The binder covers a largely hydrophobic surface made of a helix, a stretch of beta strand and neighbouring loops, with charged residues around the rim. This surface belongs to an alpha/beta fold hydrolase from Hydrogenophaga intermedia, and the binder is a 94-residue miniprotein.

Target sequence: MASEALHMARAGKGDPLVMVHGYLGGSSQWTAELQALGAHLDVIAPDLPGFGKSRHLTSPDRIEGYASAVLHALDQLGVQRFHLLGHSMGGMIVQEMVRLAPTRVDRLVLYGTGPLGLLPGRFETMERSRERLAEDGVSSFSVQ

Starting binder: QSRRRLTDEEFAVLIAKVLAQHARQHGLTAELVAYPDDDGGRWWFFRIYSDDRVIVVIIIPLNRPFRFDDLRLFDFDDDDEVYRFRFDDDFFRR

All structures and binding effects described here are computed, not measured. Each variant is made from, and compared with, the best design so far, called the template. Mutations are always in the binder.

Problem: Leu19, in the binder's first helix, touches target Tyr111, and Ile59, in its third strand, touches target Val109. What does Leu19→Met + Ile59→Trp do?

Solution: It gives a predicted loss, so the starting design remains the template. Met19 still meets Tyr111, but Trp59 trades the Val109 contact for a backbone hydrogen bond to target Leu108, and binder Leu62 loses several contacts. The bulky ring may fit poorly here.

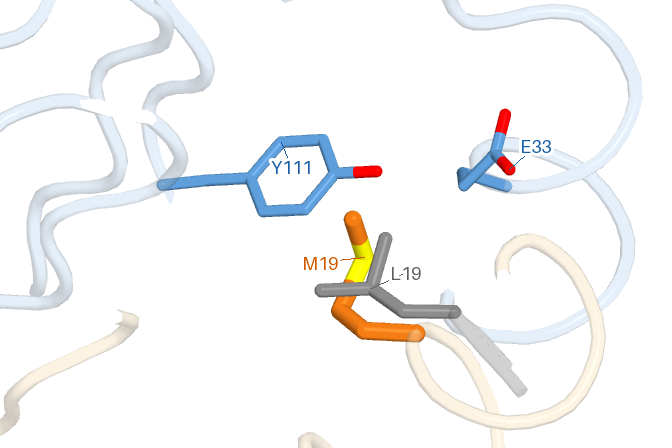
Leu19→Met near target Glu33 and Tyr111, with the old side chain gray, the new one orange and target residues blue. In every panel, a dashed line is a polar contact in that particular model; only those that persist from model to model count as bonds in the text.

Problem: The backbone of loop residue Leu6 hydrogen-bonds to target Arg107. In the third strand, Val54 has no lasting contact, while Ile60 touches target Leu108 and pairs with its backbone. How does Leu6→Asp + Val54→Thr + Ile60→Met fare?

Solution: A loss is predicted. Met60 adds target Leu110, but neither Asp6 nor Thr54 engages the target, and binder Arg5 loses its salt bridge to target Asp106. Loosening the N-terminal loop may outweigh the added contact.

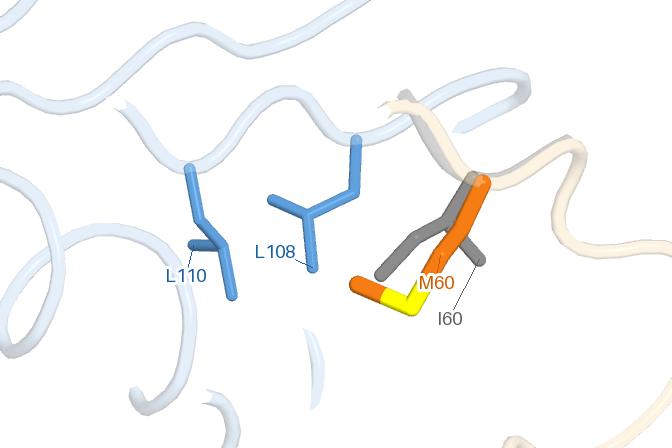
Ile60→Met beside target Leu108 and Leu110.

Problem: Helix residue His22 hydrogen-bonds to target Glu33. Along the strand, Val56 only grazes the target, and Ile58 pairs with the backbone of target Leu110. What follows from His22→Lys + Val56→Pro + Ile58→Phe?

Solution: A predicted gain makes this variant the template. Lys22 forms a salt bridge with Glu33 and a hydrogen bond to the backbone of target Gln29. Pro56 bonds to the backbone of target Gly112, while Phe58 keeps its pairing and lies against target Leu110 and Pro115. Charge matching, longer strand pairing and hydrophobic burial could all contribute.

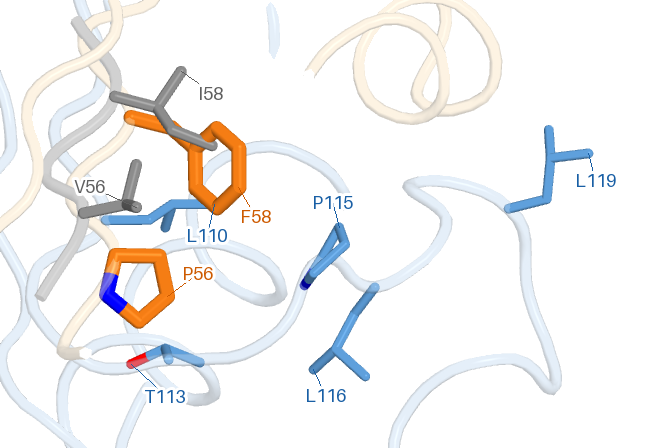
Val56→Pro and Ile58→Phe with target Leu110, Thr113, Pro115, Leu116 and Leu119.

Problem: Phe11, in the first helix, rests against target His83, Arg107 and Val109. His26 has no stable contact, and Phe68, in the second helix, now touches target Pro115. What about Phe11→Val + His26→Asn + Phe68→Gln?

Solution: The result is a predicted loss. Val11 reaches target Leu41 and His83 but gives up Arg107 and Val109, while Asn26 and Gln68 find no partner. Removing two aromatic rings probably leaves less hydrophobic surface buried.

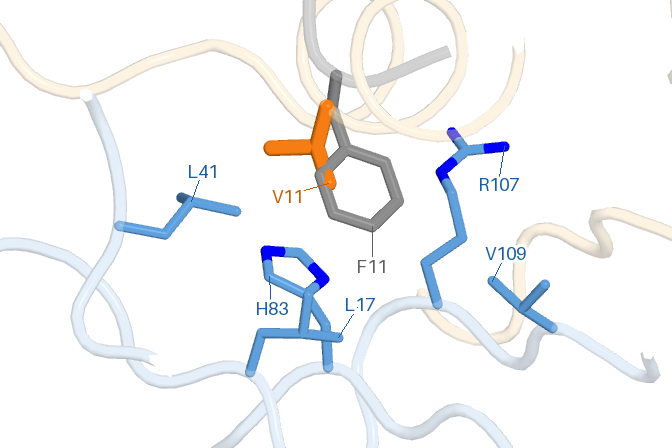
Phe11→Val among target Leu17, Leu41, His83, Arg107 and Val109.

Problem: Helix residue Ile15 contacts target Leu37, Leu85 and Val109, and strand residue Ile55 contacts target Tyr111. How does Ile15→Leu + Ile55→Leu compare?

Solution: It brings a predicted loss. Leu15 loses Leu37, and Leu55 moves from Tyr111 to target Gly112. Leucine and isoleucine are isomers, so side-chain shape probably matters at one or both sites.

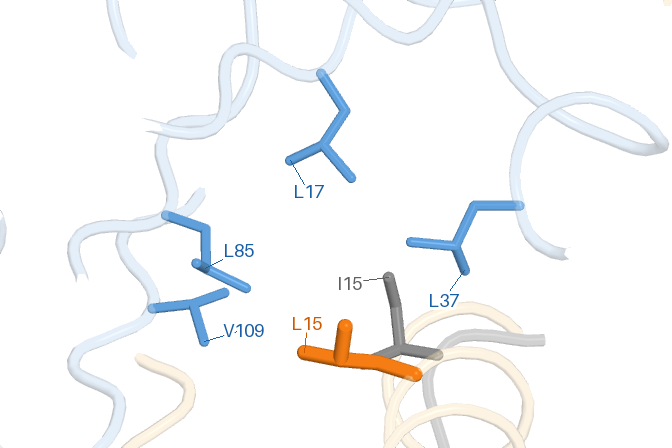
Ile15→Leu with target Leu17, Leu37, Leu85 and Val109.

Problem: Phe11 lies against target His83, Arg107 and Val109, and strand residue Val57 against target Tyr111. What happens with Phe11→Asp + Val57→Pro?

Solution: The predicted loss is large, and the binder cannot be placed reliably, so its new contacts are unknown. Aspartate would bring a charge into a mostly nonpolar site, and proline in mid-strand could disrupt the binder's sheet.

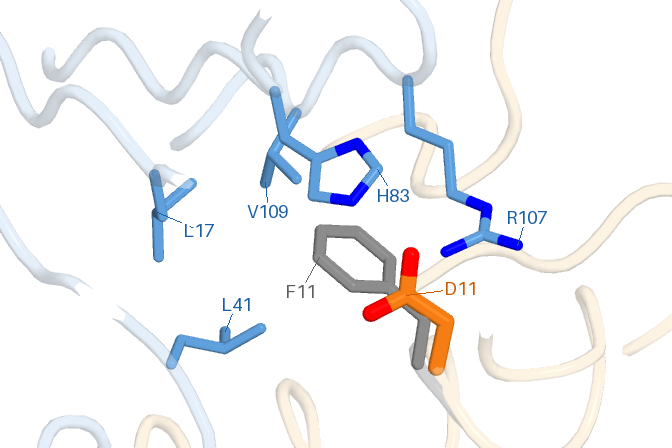
Phe11→Asp, overlaid on the template's pose, with target Leu17, Leu41, His83, Arg107 and Val109.

Problem: Helix residue Leu14 touches target Leu37, His40 and Leu41, and Ile55 touches target Tyr111. What is the effect of Leu14→Met + Ile55→Met?

Solution: Predicted binding is essentially unchanged, and the template stays. Both methionines keep the old partners and Met55 adds target Phe123, but the bond from binder Pro56 to target Gly112 disappears. These changes may cancel.

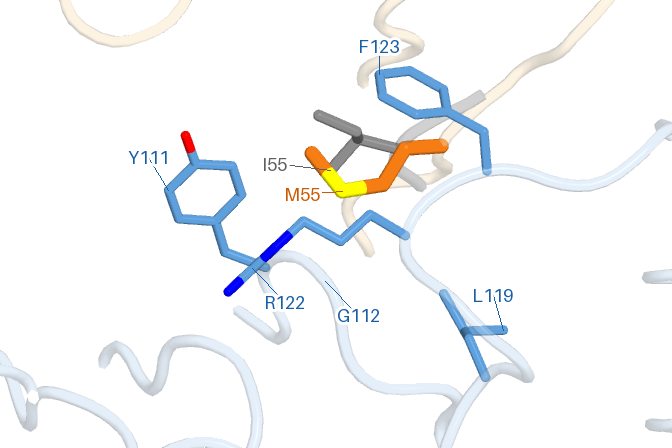
Ile55→Met near target Tyr111, Gly112, Leu119, Arg122 and Phe123, with the template overlaid on the new pose.

Problem: Asp8, early in the first helix, forms a salt bridge with target Arg107, which Phe11 touches along with target His83 and Val109. How does Asp8→Leu + Phe11→Met do?

Solution: A large loss is predicted. Leu8 touches Arg107 without pairing its charge, Met11 misses Val109, and binder Leu14 loses target Leu41. The helix seems less well seated, though either mutation could be responsible.

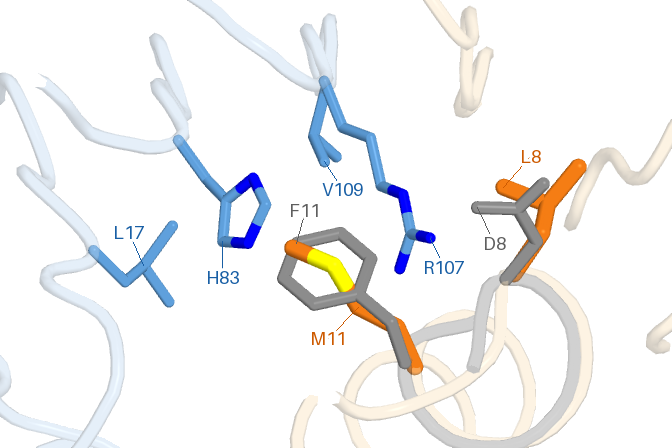
Asp8→Leu and Phe11→Met with target Leu17, His83, Arg107 and Val109, the template overlaid on the new pose.

Problem: Loop residue Thr7 brushes target Arg107, Asp8 pairs with that arginine, and Leu71, in the second helix, meets target Pro115. What comes of Thr7→Arg + Asp8→Trp + Leu71→Tyr?

Solution: There is no clear predicted gain or loss, so nothing is adopted. Arg7 remains marginal, Tyr71 loses contact, and Trp8 leans on Arg107. The salt bridge appears replaceable here, perhaps because a broad ring can lie against arginine.

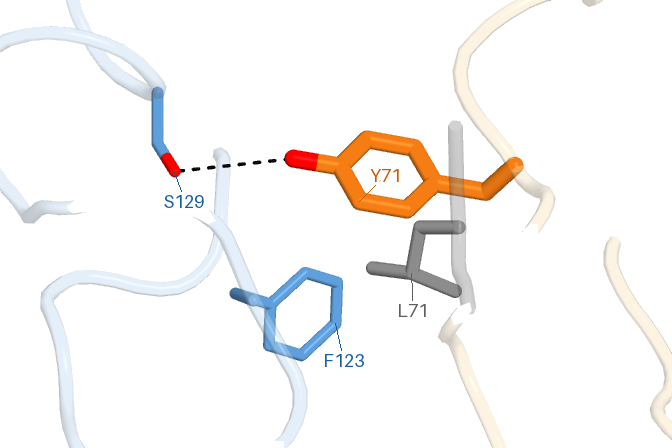
Leu71→Tyr with target Phe123 and Ser129, the template overlaid on the new pose.

Problem: Ile60 pairs with target Leu108 and now touches both it and target Leu110, while Leu71 contacts target Pro115. How does Ile60→Tyr + Leu71→Trp turn out?

Solution: This one is a predicted loss. Tyr60 retains the same partners, and Trp71 only skims target Pro115 and Leu118. The rings may be awkwardly large, but the contacts offer little explanation.

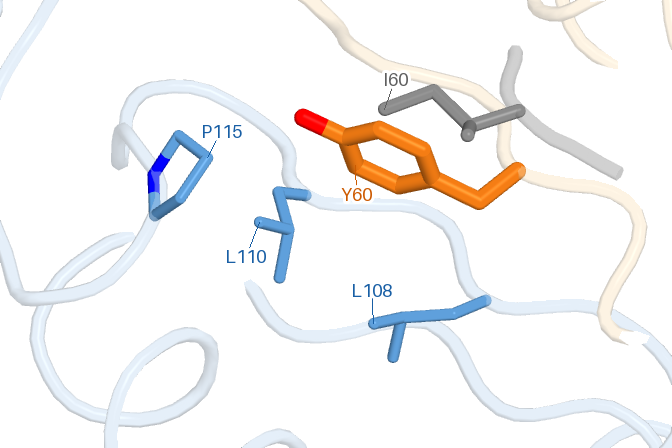
Ile60→Tyr beside target Leu108, Leu110 and Pro115.

Problem: Ile15 sits against target Leu37, Leu85 and Val109, and Phe68 against target Pro115. What does Ile15→Thr + Phe68→Tyr bring?

Solution: It yields a predicted loss, even though Tyr68 adds a hydrogen bond to target Gln95 and a contact with target Leu116. Thr15 keeps only a faint touch on Leu37, suggesting that a small polar residue serves this hydrophobic patch poorly.

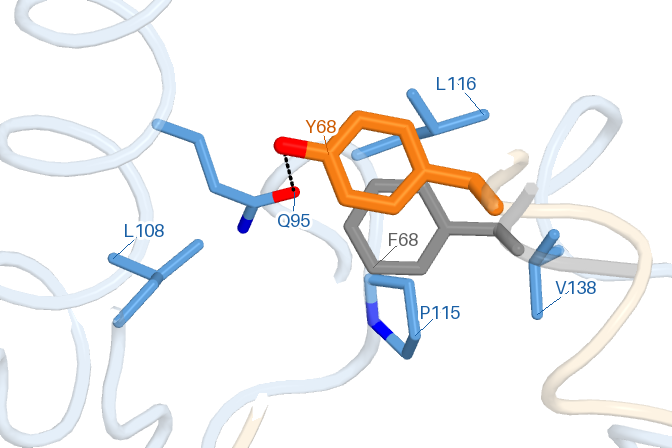
Phe68→Tyr with target Gln95, Leu108, Pro115, Leu116 and Val138, the template overlaid on the new pose.

Problem: Phe11 contacts target His83, Arg107 and Val109, and Leu71 contacts target Pro115. Where does Phe11→Leu + Leu71→Met lead?

Solution: It leads to a large predicted loss. Leu11 misses Val109, Met71 disengages, and binder Leu6 and Ile15 each lose a contact. Since an earlier variant tolerates losing the contact at 71, the missing ring at 11 is the likelier cause.

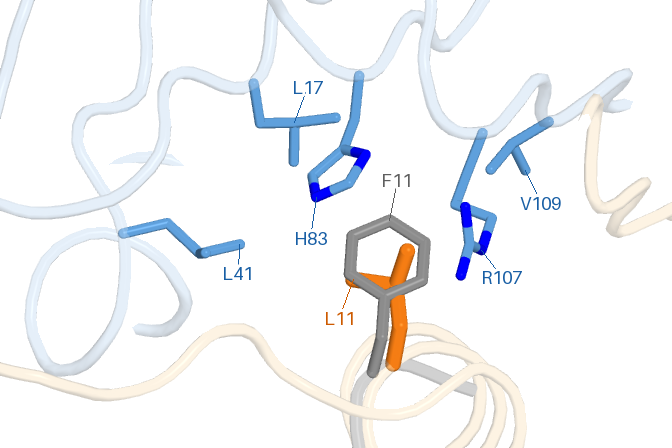
Phe11→Leu among target Leu17, Leu41, His83, Arg107 and Val109.

Problem: Leu6 and Asp8 both bond to target Arg107, and Phe58 covers target Leu110 and Pro115. How does Leu6→Val + Asp8→Arg + Phe58→Met compare?

Solution: The prediction is a large loss. Val6 exchanges its hydrogen bond for contact with target Leu41, Arg8 puts a positive charge beside Arg107, and Met58 keeps only the backbone pairing. Repulsion and lost packing plausibly add up.

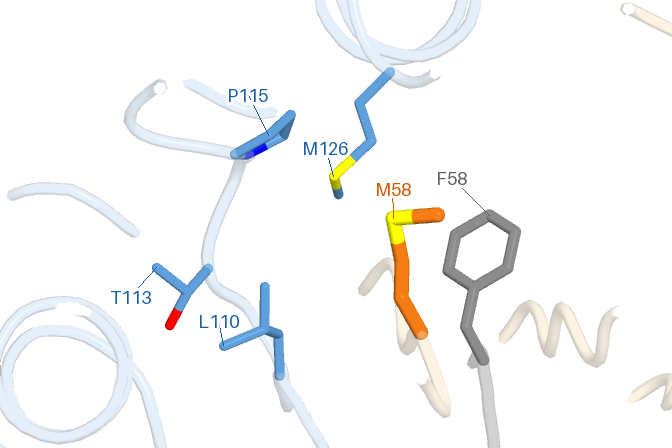
Phe58→Met with target Leu110, Thr113, Pro115 and Met126.

Problem: Asn63, in the loop after the third strand, grazes target Asp106, and Phe68 touches target Pro115. What results from Asn63→Gly + Phe68→Leu?

Solution: The pair gives a predicted gain and becomes the template. Gly63 makes no lasting contact, and Leu68 meets target Arg99. Nearby, binder Leu62 and Phe66 settle against target Asp106 and Val98, respectively. A more flexible loop and a smaller hydrophobic side chain may let this region fit better.

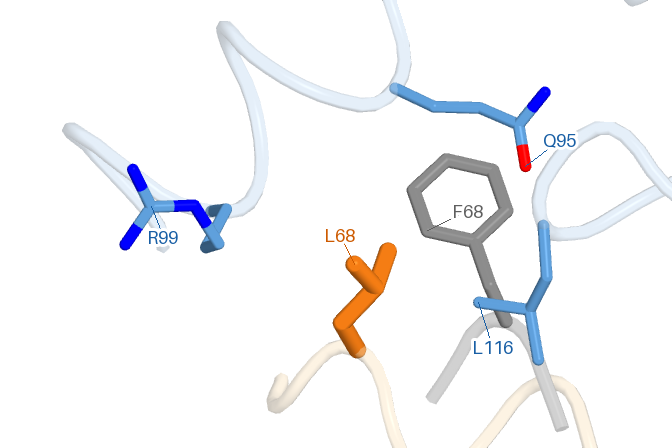
Phe68→Leu with target Gln95, Arg99 and Leu116, the previous template overlaid on the new pose.

Problem: Helix residue Arg24 has no regular target partner. Loop residue Leu62 touches target Val98, Val105, Asp106 and Leu108 and bonds to the Asp106 backbone, while Phe66 also touches Val98. What about Arg24→Ala + Leu62→Arg + Phe66→Tyr?

Solution: A large predicted loss follows. Ala24 stays clear of the target, and Tyr66 shifts to target Leu108 and hydrogen-bonds to target Gln95. Arg62 gains a salt bridge to Asp106 but approaches the like-charged target Arg81 and abandons the hydrophobic contacts and backbone bond, probably a poor trade.

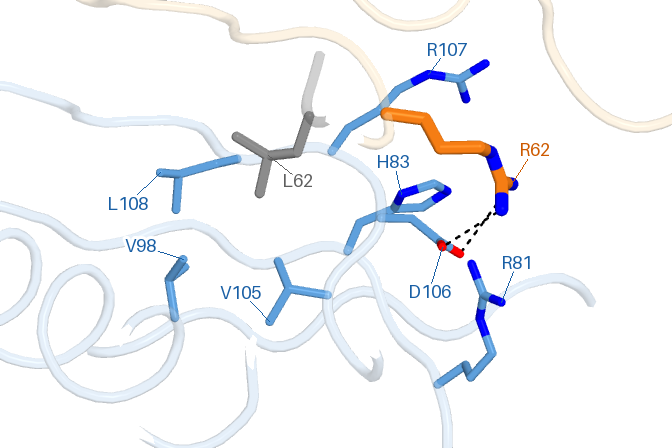
Leu62→Arg with target Arg81, His83, Val98 and Val105 through Leu108.

Problem: Loop residue Arg64 pairs with target Asp106 but lies near target Arg81. Arg72, in the second helix, touches target Leu116, and loop residue Arg84 touches target Leu133. What does Arg64→Lys + Arg72→Leu + Arg84→His do?

Solution: Predicted binding holds about level, and the template is retained. Leu72 keeps Leu116, while Lys64 and His84 disengage. Losing an attraction and a repulsion together at 64 may balance out.

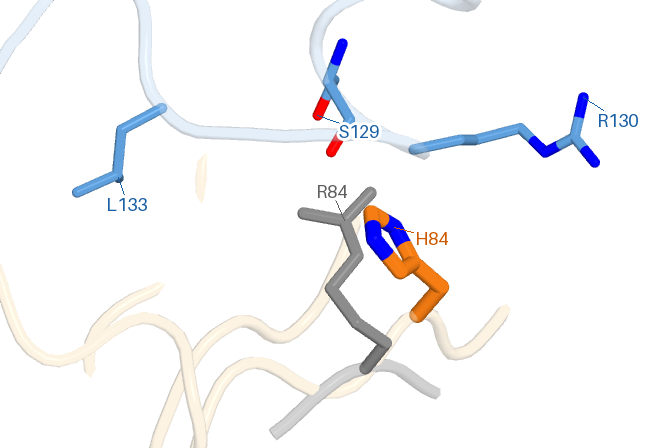
Arg84→His near target Ser129, Arg130 and Leu133.

Problem: Phe66 touches target Val98, whereas loop residue Phe92 has no persistent target contact. How does Phe66→Tyr + Phe92→Leu fare?

Solution: The outcome is a predicted loss. Neither new residue engages the target, and binder Ile60 loses target Leu110. Both variants carrying Tyr66 lose its contact with Val98, hinting that the hydroxyl is unwelcome there, though an indirect effect of Leu92 is possible.

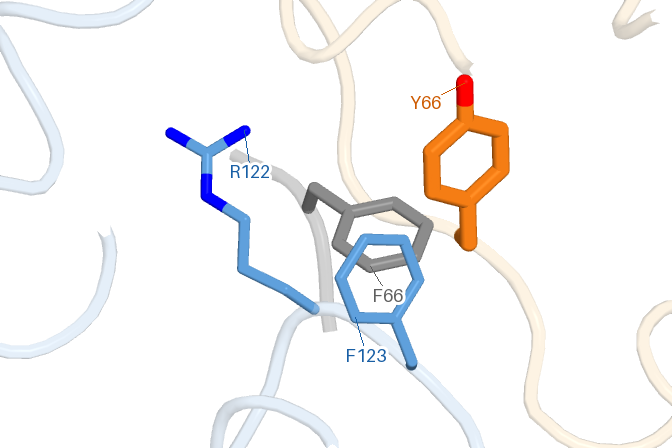
Phe66→Tyr with target Arg122 and Phe123, the template overlaid on the new pose.

The best design carries His22→Lys + Val56→Pro + Ile58→Phe + Asn63→Gly + Phe68→Leu. It shows a large predicted gain over the start, with a confidently modelled interface.

Final binder: QSRRRLTDEEFAVLIAKVLAQKARQHGLTAELVAYPDDDGGRWWFFRIYSDDRVIPVFIIPLGRPFRLDDLRLFDFDDDDEVYRFRFDDDFFRR

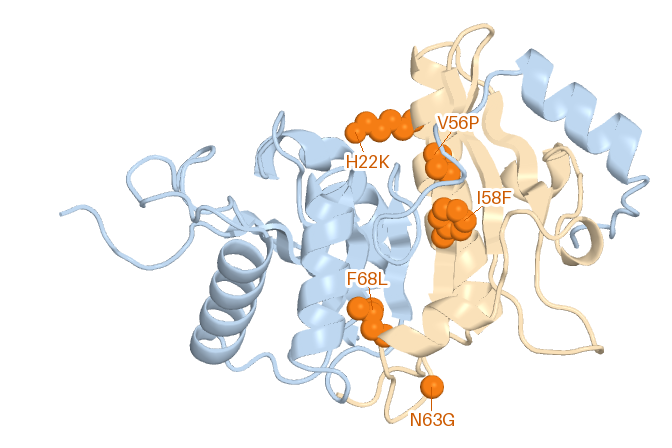
The final complex, with the target pale blue, the binder pale orange and side chains that differ from the start as orange spheres.

Against this target, the predictions favor a hydrophobic helix face alongside a paired strand. On the binder's helix, they favor phenylalanine at 11 against target His83, Arg107 and Val109, leucine or methionine at 14, isoleucine at 15, and lysine at 22 opposite target Glu33. On the strand, Pro56, Phe58 and Ile60 bond to the backbones of target Gly112, Leu110 and Leu108, with the latter two binder residues adding hydrophobic cover. Beyond it, Leu62, Phe66 and Leu68 suit the patch around target Val98 and Arg99, with glycine at 63.

The predictions disfavor variants with smaller or charged residues at 11, a polar residue at 15, proline at 57, bulky rings at 59 or 60, tyrosine at 66, or arginine at 8 or 62, near the target's own arginines. Because every variant combines mutations, these single-position preferences remain inferences.